# Substitutions in an antibody against a PepSY domain-containing protein

The target was a PepSY domain-containing protein from an unclassified Bradyrhizobium.

Target sequence: MPAAAGDHDKGAPDAVRRAVEAGEIRSLADILASLRGKLPGEIAGVEIERARGRWIYEFRLIDDKGRLYEAHVDARSGEIERIKEK

Starting Fv, with heavy (HC) and light (LC) chains each numbered sequentially: VH: QVQLVQSGAEVKKPGASVKVSCKASGYTFTSYFTNWVRQAPGQGLEWMGWIGLRSGKTNYAQKVQGRVTMTADTSTSTAYMDLRSLRSDDTAVYYCARRGQPSEIVLLFGMVVWGQGTTVTVSS VL: DIVMTQTPLSLSVTPGQPASISCKSSQSYSDKYFPPLIYWYLQKPGQPPQLLIYEISTRYSGVPDRFSGSGSGTDFTLKISRVEAEDVGIYYCMQLRDFLFTFGQGTKVEIK

Co-folded model of the target and the binder:
Amino acid sequence: MPAAAGDHDKGAPDAVRRAVEAGEIRSLADILASLRGKLPGEIAGVEIERARGRWIYEFRLIDDKGRLYEAHVDARSGEIERIKEK
Amino acid sequence: QVQLVQSGAEVKKPGASVKVSCKASGYTFTSYFTNWVRQAPGQGLEWMGWIGLRSGKTNYAQKVQGRVTMTADTSTSTAYMDLRSLRSDDTAVYYCARRGQPSEIVLLFGMVVWGQGTTVTVSS
Amino acid sequence: DIVMTQTPLSLSVTPGQPASISCKSSQSYSDKYFPPLIYWYLQKPGQPPQLLIYEISTRYSGVPDRFSGSGSGTDFTLKISRVEAEDVGIYYCMQLRDFLFTFGQGTKVEIK
Repeated sequence: MPAAAGDHDKGAPDAVRRAVEAGEIRSLADILASLRGKLPGEIAGVEIERARGRWIYEFRLIDDKGRLYEAHVDARSGEIERIKEK
Repeated sequence: QVQLVQSGAEVKKPGASVKVSCKASGYTFTSYFTNWVRQAPGQGLEWMGWIGLRSGKTNYAQKVQGRVTMTADTSTSTAYMDLRSLRSDDTAVYYCARRGQPSEIVLLFGMVVWGQGTTVTVSS
Repeated sequence: DIVMTQTPLSLSVTPGQPASISCKSSQSYSDKYFPPLIYWYLQKPGQPPQLLIYEISTRYSGVPDRFSGSGSGTDFTLKISRVEAEDVGIYYCMQLRDFLFTFGQGTKVEIK
């Protein structure tokens, strides 16, 4: 039920860049490389949010049957925390 | 080996419609997505939309929303792009594009293999 | 609504010299940040476009390693470490954001 509201902020591009530069998280490019072959479809979109002191990439996925998924990936470790069919 | 072959050039008057075909060979048609991209003379590439070939799901660029319909015929391995209410600024080369070989797994949704292009000229 | 801005729009390069093309994505309409997935294409004269780089920095199969992509946030770069005659054409960045693709205006690369 995540509305448009969340704990993202208006300066998120700069905040994400600073977090990568500070070594707090891995860059999106690095995360994408580590995820290759591990997701149930093609990535069609990405959102990043900060929750409970952590950065989470939320990948929107579509497979060859048109099914939609959302995958949450910890931006520091690159671990997939959950995948949910939408 | 994978090929996308498009229908031939079209000349249309303003207000008419055009339907461009894109026939695929060398792969399983319905497991992929087909994108449509156009390029006006001397201009850049403009994405128009995609169709999921198994699901029939479509997503269109805002600029052509309401004037475009993308369809597919699995029995002939052919995708179609129908553009209505043509205007002179719809004059362009129209391309279809999809992922590469099945062994090149990464780009289900991508634009790797391109058709040769279909020139559509809209003039009075 | 999303705009991809390429600079420069035209580039004349001595063979063997490096080239760099910048691509900048506009901000999202929403309060949320949706990082773009960046692709780079080359359209050689008289040909359809061909994929060079996908997912920001990954070279597509068969693309020479003189091509590299990088960037984050809203700023992305394609670099050609040593331009060759076969590299002539128009380079496009393209983004994927929330199921939608958007091309930049293109950068024409010529040999001088």

All structures and binding effects were computed, not measured.

## HC Ile105 to Glu, Phe109 to Leu; LC Pro35 to Leu, Leu37 to Ile

Before these substitutions, HC Ile105 had no stable contact, while HC Phe109 touched target Glu42, Ala44 and Ile62. LC Pro35 lay along target residues 46–48, and LC Leu37 against target Leu32 and Ile43.

Predicted binding improved, and the variant became the baseline. LC Leu35 nestled among target Pro13, Leu28, Ile48 and Tyr57 and hydrogen-bonded to the target's Val46 backbone. Leucine has the backbone NH that proline lacks, a plausible advantage, although no substitution was isolated.

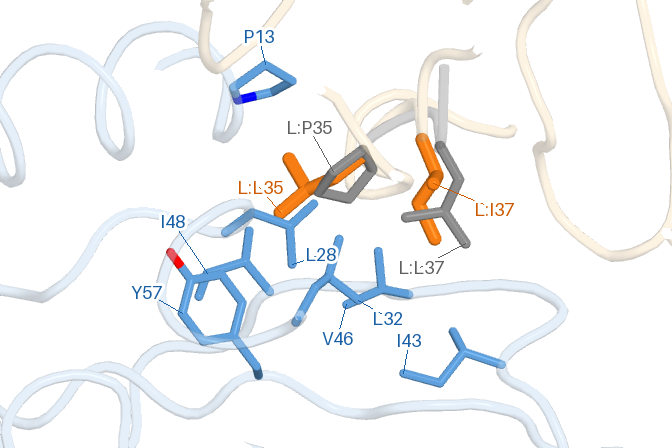
LC Pro35 to Leu and Leu37 to Ile (old gray, new orange), with target Pro13, Leu32 and Val46 in blue. The close-ups each come from a single predicted structure, whose polar contacts are dashed; the text goes by what most predictions agree on, which may be fewer bonds.

## HC Leu108 to Lys; LC Tyr33 to Ile, Phe34 to Lys, Ile56 to His

HC Leu108 had contacted target Glu42 and Asp63. LC Tyr33 had met target Ala12 and Ile48, LC Phe34 target Glu47 and Arg60, and LC Ile56 target Leu28 and Ala29.

The calculation strongly disfavored the set, which was dropped. HC Lys108 held no stable contact, and LC His56 only grazed target Leu28. Lost hydrophobic packing may have contributed.

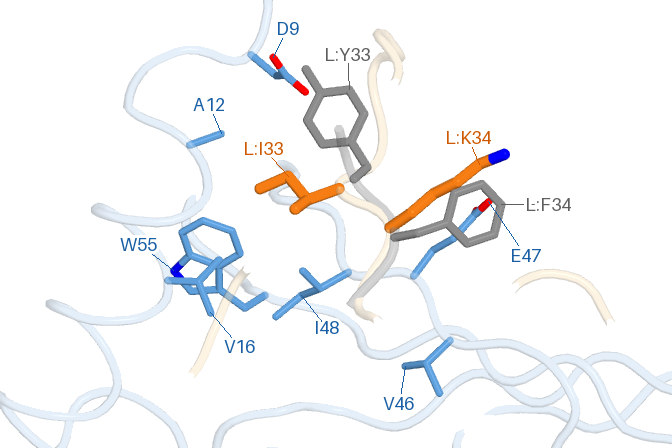
LC Tyr33 to Ile and Phe34 to Lys, with target Ala12, Glu47 and Ile48.

## HC Leu107 to Ser; LC Phe34 to Lys

Serine replaced HC Leu107, whose backbone bonded to target Glu42, and lysine replaced LC Phe34, beside target Glu47 and Arg60.

The pair was favored by the calculation and kept. HC Ser107 merely brushed target Glu42, while LC Lys34 stayed against target Glu47. Complementary charge may have helped, though no salt bridge appeared.

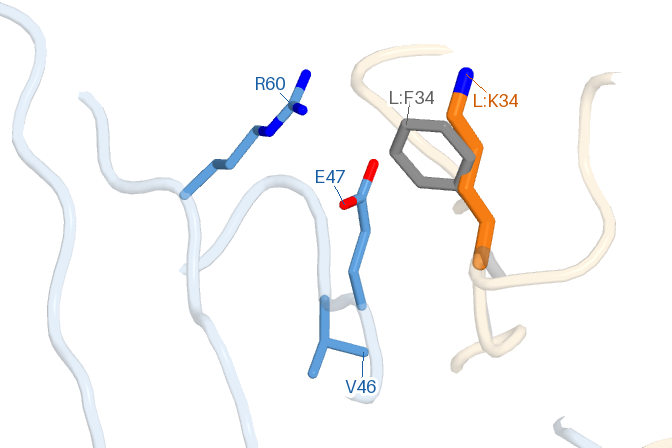
LC Phe34 to Lys, with target Glu47 and Arg60.

## HC Leu108 to Lys

HC Leu108 had rested on target Glu42 and made a backbone hydrogen bond to it.

Lysine was predicted to strengthen binding and joined the baseline. Both contacts persisted, and HC Ser107 and Leu109 also engaged that glutamate, whose charge probably suited lysine. Suspicion for the earlier large loss thus shifted toward LC Ile33, LC His56 or the combination.

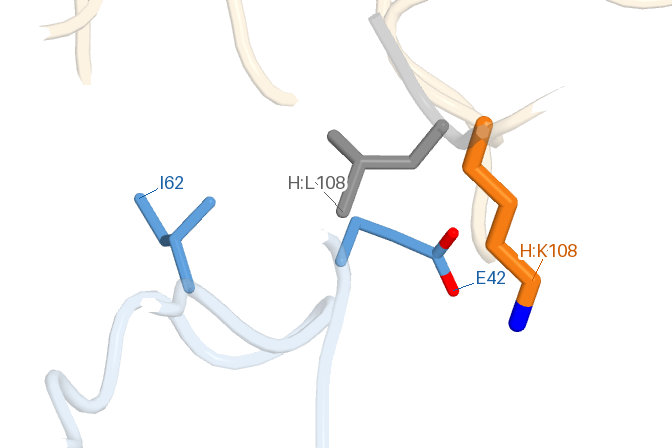
HC Leu108 to Lys, with target Glu42 and Ile62.

## HC Ser31 to Gly; LC Tyr33 to Ser, Pro36 to Phe, Leu96 to His

HC Ser31 had hydrogen-bonded to target Asp64. LC Tyr33 had contacted target Ala12 and Ile48, LC Pro36 had grazed target Leu28, and LC Leu96 had touched target Ala44.

Predicted binding fell sharply, and the baseline stood. Glycine lost the hydrogen bond, although LC Ser33 gained one to target Glu47. Polar histidine against target Ala44, or losing proline's rigidity, could also have been costly.

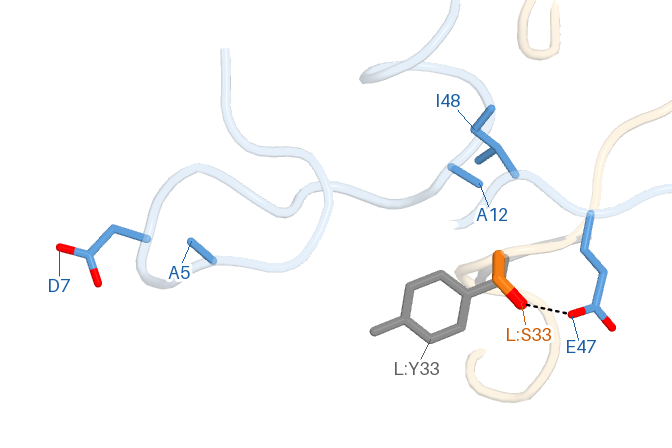
LC Tyr33 to Ser, with target Ala12, Glu47 and Ile48.

## LC Ile37 to Leu

This reversion removed an isoleucine touching target Leu32 and Val46.

It was disfavored by the calculation and discarded. Leucine additionally reached target Leu28 and Ile43, so the contacts did not explain the loss.

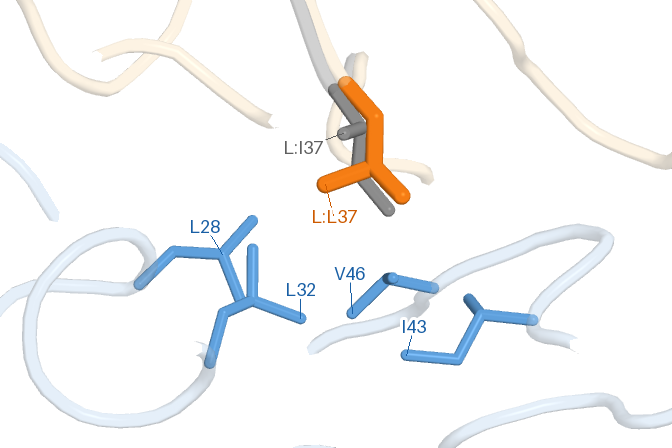
LC Ile37 to Leu, with target Leu28, Leu32, Ile43 and Val46.

## LC Tyr33 to Phe

The tyrosine had leaned on target Ala12 and paired backbones with target Ile48.

Predicted binding was essentially unchanged, and tyrosine stayed. Phenylalanine preserved both interactions, suggesting that the hydroxyl was dispensable.

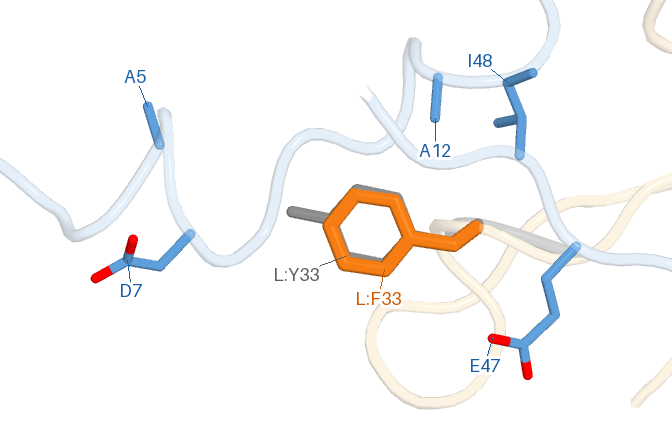
LC Tyr33 to Phe, with target Ala12 and Ile48.

## HC Leu109 to Tyr; LC Tyr29 to Ala, Lys32 to Thr, Thr58 to Asp

HC Leu109 had touched target Glu42 and Ala44, while LC Tyr29 lacked a stable partner. LC Lys32 and Thr58 had hydrogen-bonded to target Ala12 and Arg36, respectively.

By the model, this variant was less likely to bind, and it was set aside. LC Asp58 formed a salt bridge with target Arg36, but LC Thr32 lost the backbone bond and HC Tyr109 disengaged. Target Glu42 traded HC Ser107 and Lys108 for HC Arg99, suggesting a displaced loop.

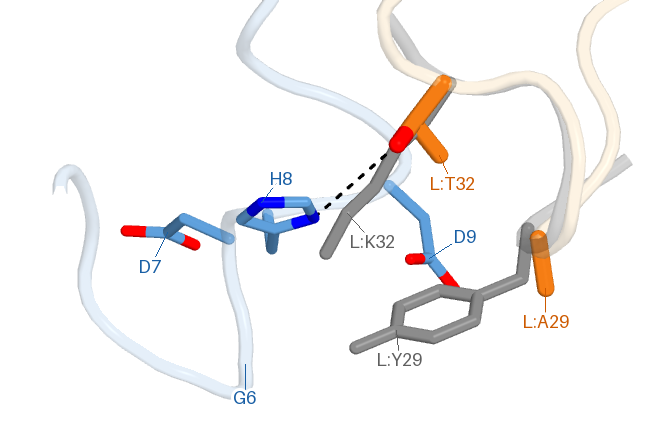
LC Lys32 to Thr and Tyr29 to Ala, with target Gly6 through Asp9.

## LC Ser57 to Asp

The serine had only skimmed target Ala29.

The calculation was indifferent, so serine remained. Aspartate was equally peripheral, apparently finding no partner for its charge.

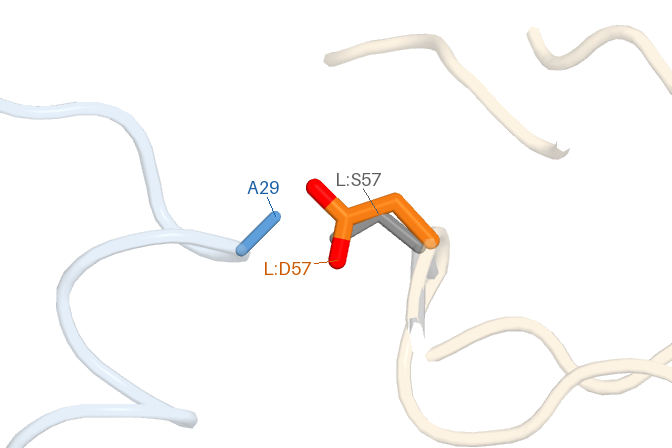
LC Ser57 to Asp, with target Ala29.

## LC Glu55 to Met

The glutamate had lain against target Leu32 and formed a salt bridge with target Arg36.

Methionine was predicted to weaken binding and was rejected. It retained the packing but lost the bridge, the likely cause. Hydrogen bonds from LC Thr58 to target Arg36, and from HC Ser107 and Lys108 to target Glu42, also disappeared.

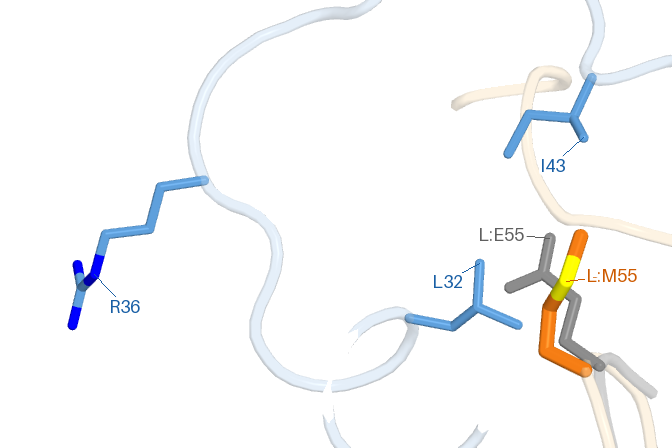
LC Glu55 to Met, with target Leu32 and Arg36.

## LC Tyr33 to Thr, Lys34 to Arg

LC Tyr33 had contacted target Ala12 and Ile48, and LC Lys34 target Glu47.

Predicted binding stayed about level, and neither substitution was kept. Threonine preserved the backbone pairing and hydrogen-bonded to target Glu47, with which arginine formed a salt bridge. Repulsion from nearby target Arg60 may have offset these gains.

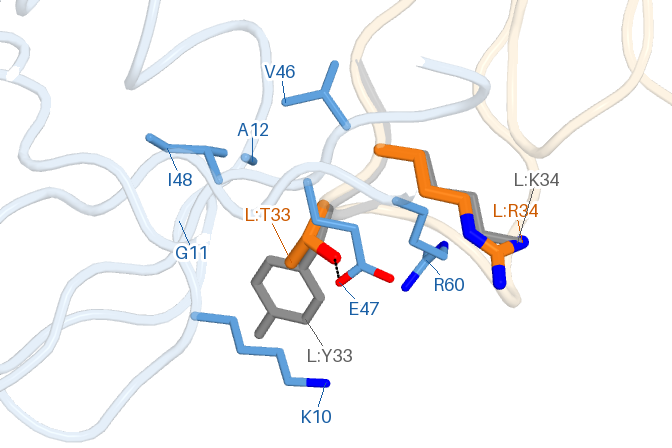
LC Tyr33 to Thr and Lys34 to Arg, with target Glu47 and Arg60.

## LC Leu35 to Pro

The leucine had sat among target Pro13, Leu28, Ile48 and Tyr57, pairing backbones with target Val46.

Restoring proline greatly reduced predicted binding, so leucine stayed. No reliable bound arrangement emerged. Proline presumably sacrificed both the backbone bond and the side chain's reach.

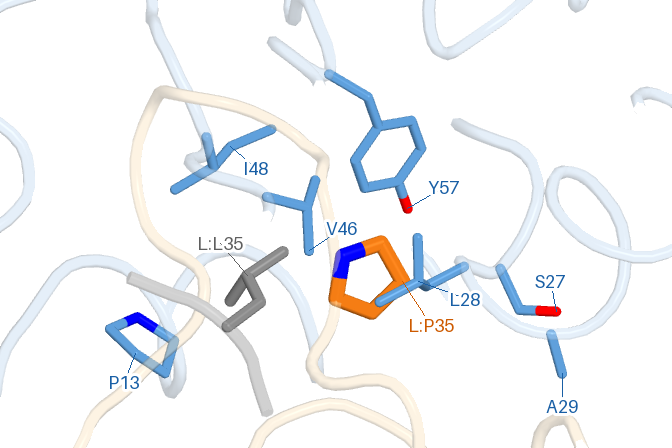
LC Leu35 to Pro, overlaid on the baseline pose, with target Leu28, Val46 and Ile48.

## LC Gln27 to Leu

The glutamine had rested against target Pro13.

Leucine made no clear difference to predicted binding and was not adopted. It kept that contact, while the backbone bond between LC Lys32 and target Ala12 vanished, apparently at little cost.

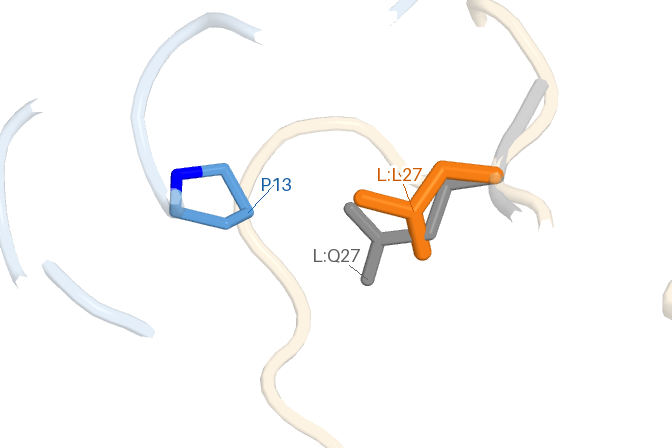
LC Gln27 to Leu, with target Pro13.

## LC Leu35 to Trp, Phe99 to Leu

LC Leu35 had occupied its hydrophobic site, and LC Phe99 had spanned target Ala44, Arg60, Ile62 and Leu68.

The calculation disfavored the pair, leaving the baseline intact. Tryptophan reached target Val16 but lost target Leu28 and Tyr57, and LC Leu99 lost target Ile62 and Leu68. Both kept their backbone bonds, pointing to poorer side-chain fit.

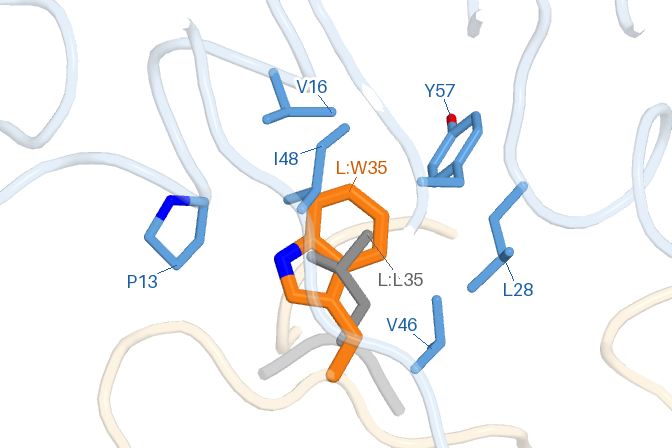
LC Leu35 to Trp, with target Val16, Leu28 and Tyr57.

## HC Phe33 to Thr; LC Glu55 to Asp

HC Phe33 had touched target Ile62, and LC Glu55 target Leu32 and Arg36.

Predicted binding was reduced, and both substitutions were dropped. Aspartate, probably too short, lost the salt bridge. HC Thr33 and Arg99 engaged target Glu42 in place of HC Ser107 and Lys108, so either substitution could have been responsible.

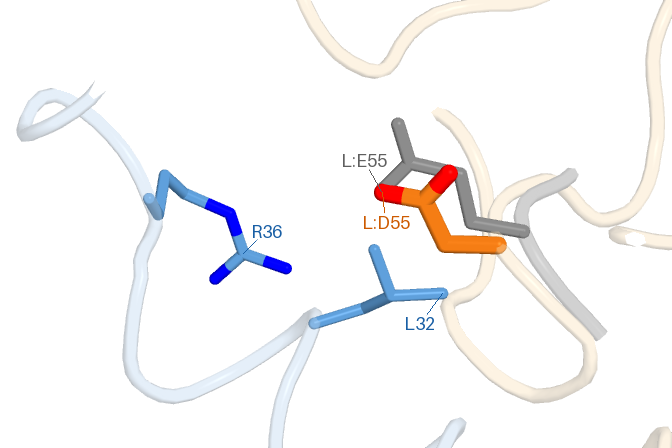
LC Glu55 to Asp, with target Leu32 and Arg36.

## LC Tyr33 to Ala, Leu35 to Phe, Leu96 to Val, Phe99 to Ile

LC Tyr33 and Leu35 had paired with target Ile48 and Val46, respectively, while LC Leu96 and Phe99 had converged on target Ala44.

By the model, the variant was far less likely to bind, and it was discarded. Those backbone pairings survived, but LC Phe35 lost target Leu28 and Tyr57, and LC Ile99 lost target Ile62 and Leu68. The salt bridge from HC Glu105 to target Arg36 also broke. New bridges from LC Lys32 evidently could not compensate.

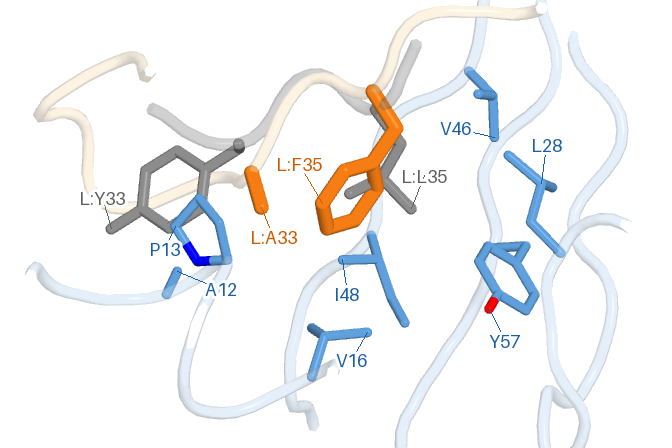
LC Leu35 to Phe and Tyr33 to Ala, with target Ala12, Leu28 and Tyr57.

## LC Tyr29 to Ala

This tyrosine had made no lasting target contact.

Predicted binding was about the same, and the baseline was retained. Alanine likewise found no partner, although the backbone bond between LC Asp98 and target Ala44 disappeared. The earlier loss involving this substitution probably arose from its companions.

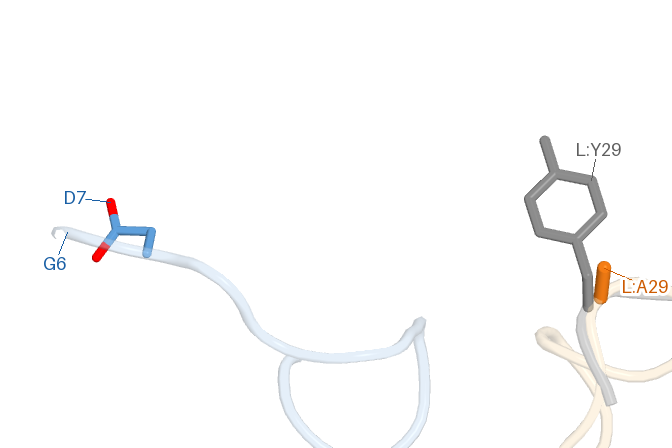
LC Tyr29 to Ala, with target Gly6 and Asp7.

## The resulting design

The best design carried HC Glu105, Ser107, Lys108 and Leu109 with LC Lys34, Leu35 and Ile37. Its predicted binding was greatly improved over the start, with a confidently modelled interface.

Final sequence: VH: QVQLVQSGAEVKKPGASVKVSCKASGYTFTSYFTNWVRQAPGQGLEWMGWIGLRSGKTNYAQKVQGRVTMTADTSTSTAYMDLRSLRSDDTAVYYCARRGQPSEEVSKLGMVVWGQGTTVTVSS VL: DIVMTQTPLSLSVTPGQPASISCKSSQSYSDKYKLPIIYWYLQKPGQPPQLLIYEISTRYSGVPDRFSGSGSGTDFTLKISRVEAEDVGIYYCMQLRDFLFTFGQGTKVEIK

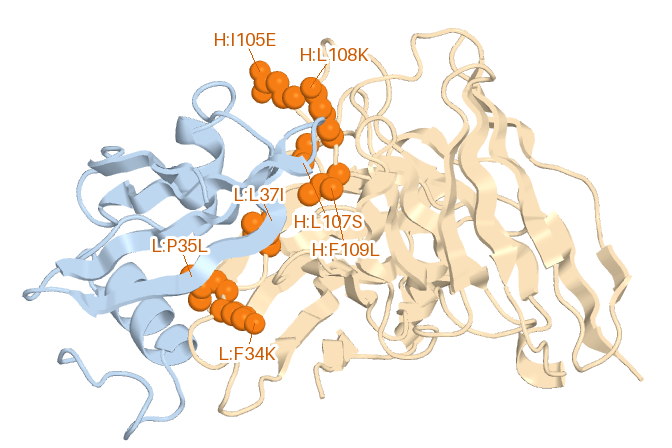
The final complex, with the target pale blue, the binder pale orange and substituted side chains as orange spheres.

## What the predictions favored

The predictions favored backbone pairing with the target strand at Ala44, Val46 and Ile48, supported by well-fitted hydrophobic side chains. Leucine at LC 35 had the clearest support, and isoleucine was preferred to leucine at LC 37. Phenylalanine at LC 99 reached target Ile62 and Leu68, though its contribution was never isolated.

Around this core, they favored complementary charge: LC Glu55 and HC Glu105 at target Arg36, and HC Lys108, flanked by serine and leucine, at target Glu42. LC 27, 29, 33 and 57 each tolerated some change.

The calculations argued against proline at LC 35 and removing the charge at LC 55. Less directly, they disfavored aromatics at LC 35, smaller side chains at LC 55 or 99, and changes that drew HC 107–109 away from target Glu42.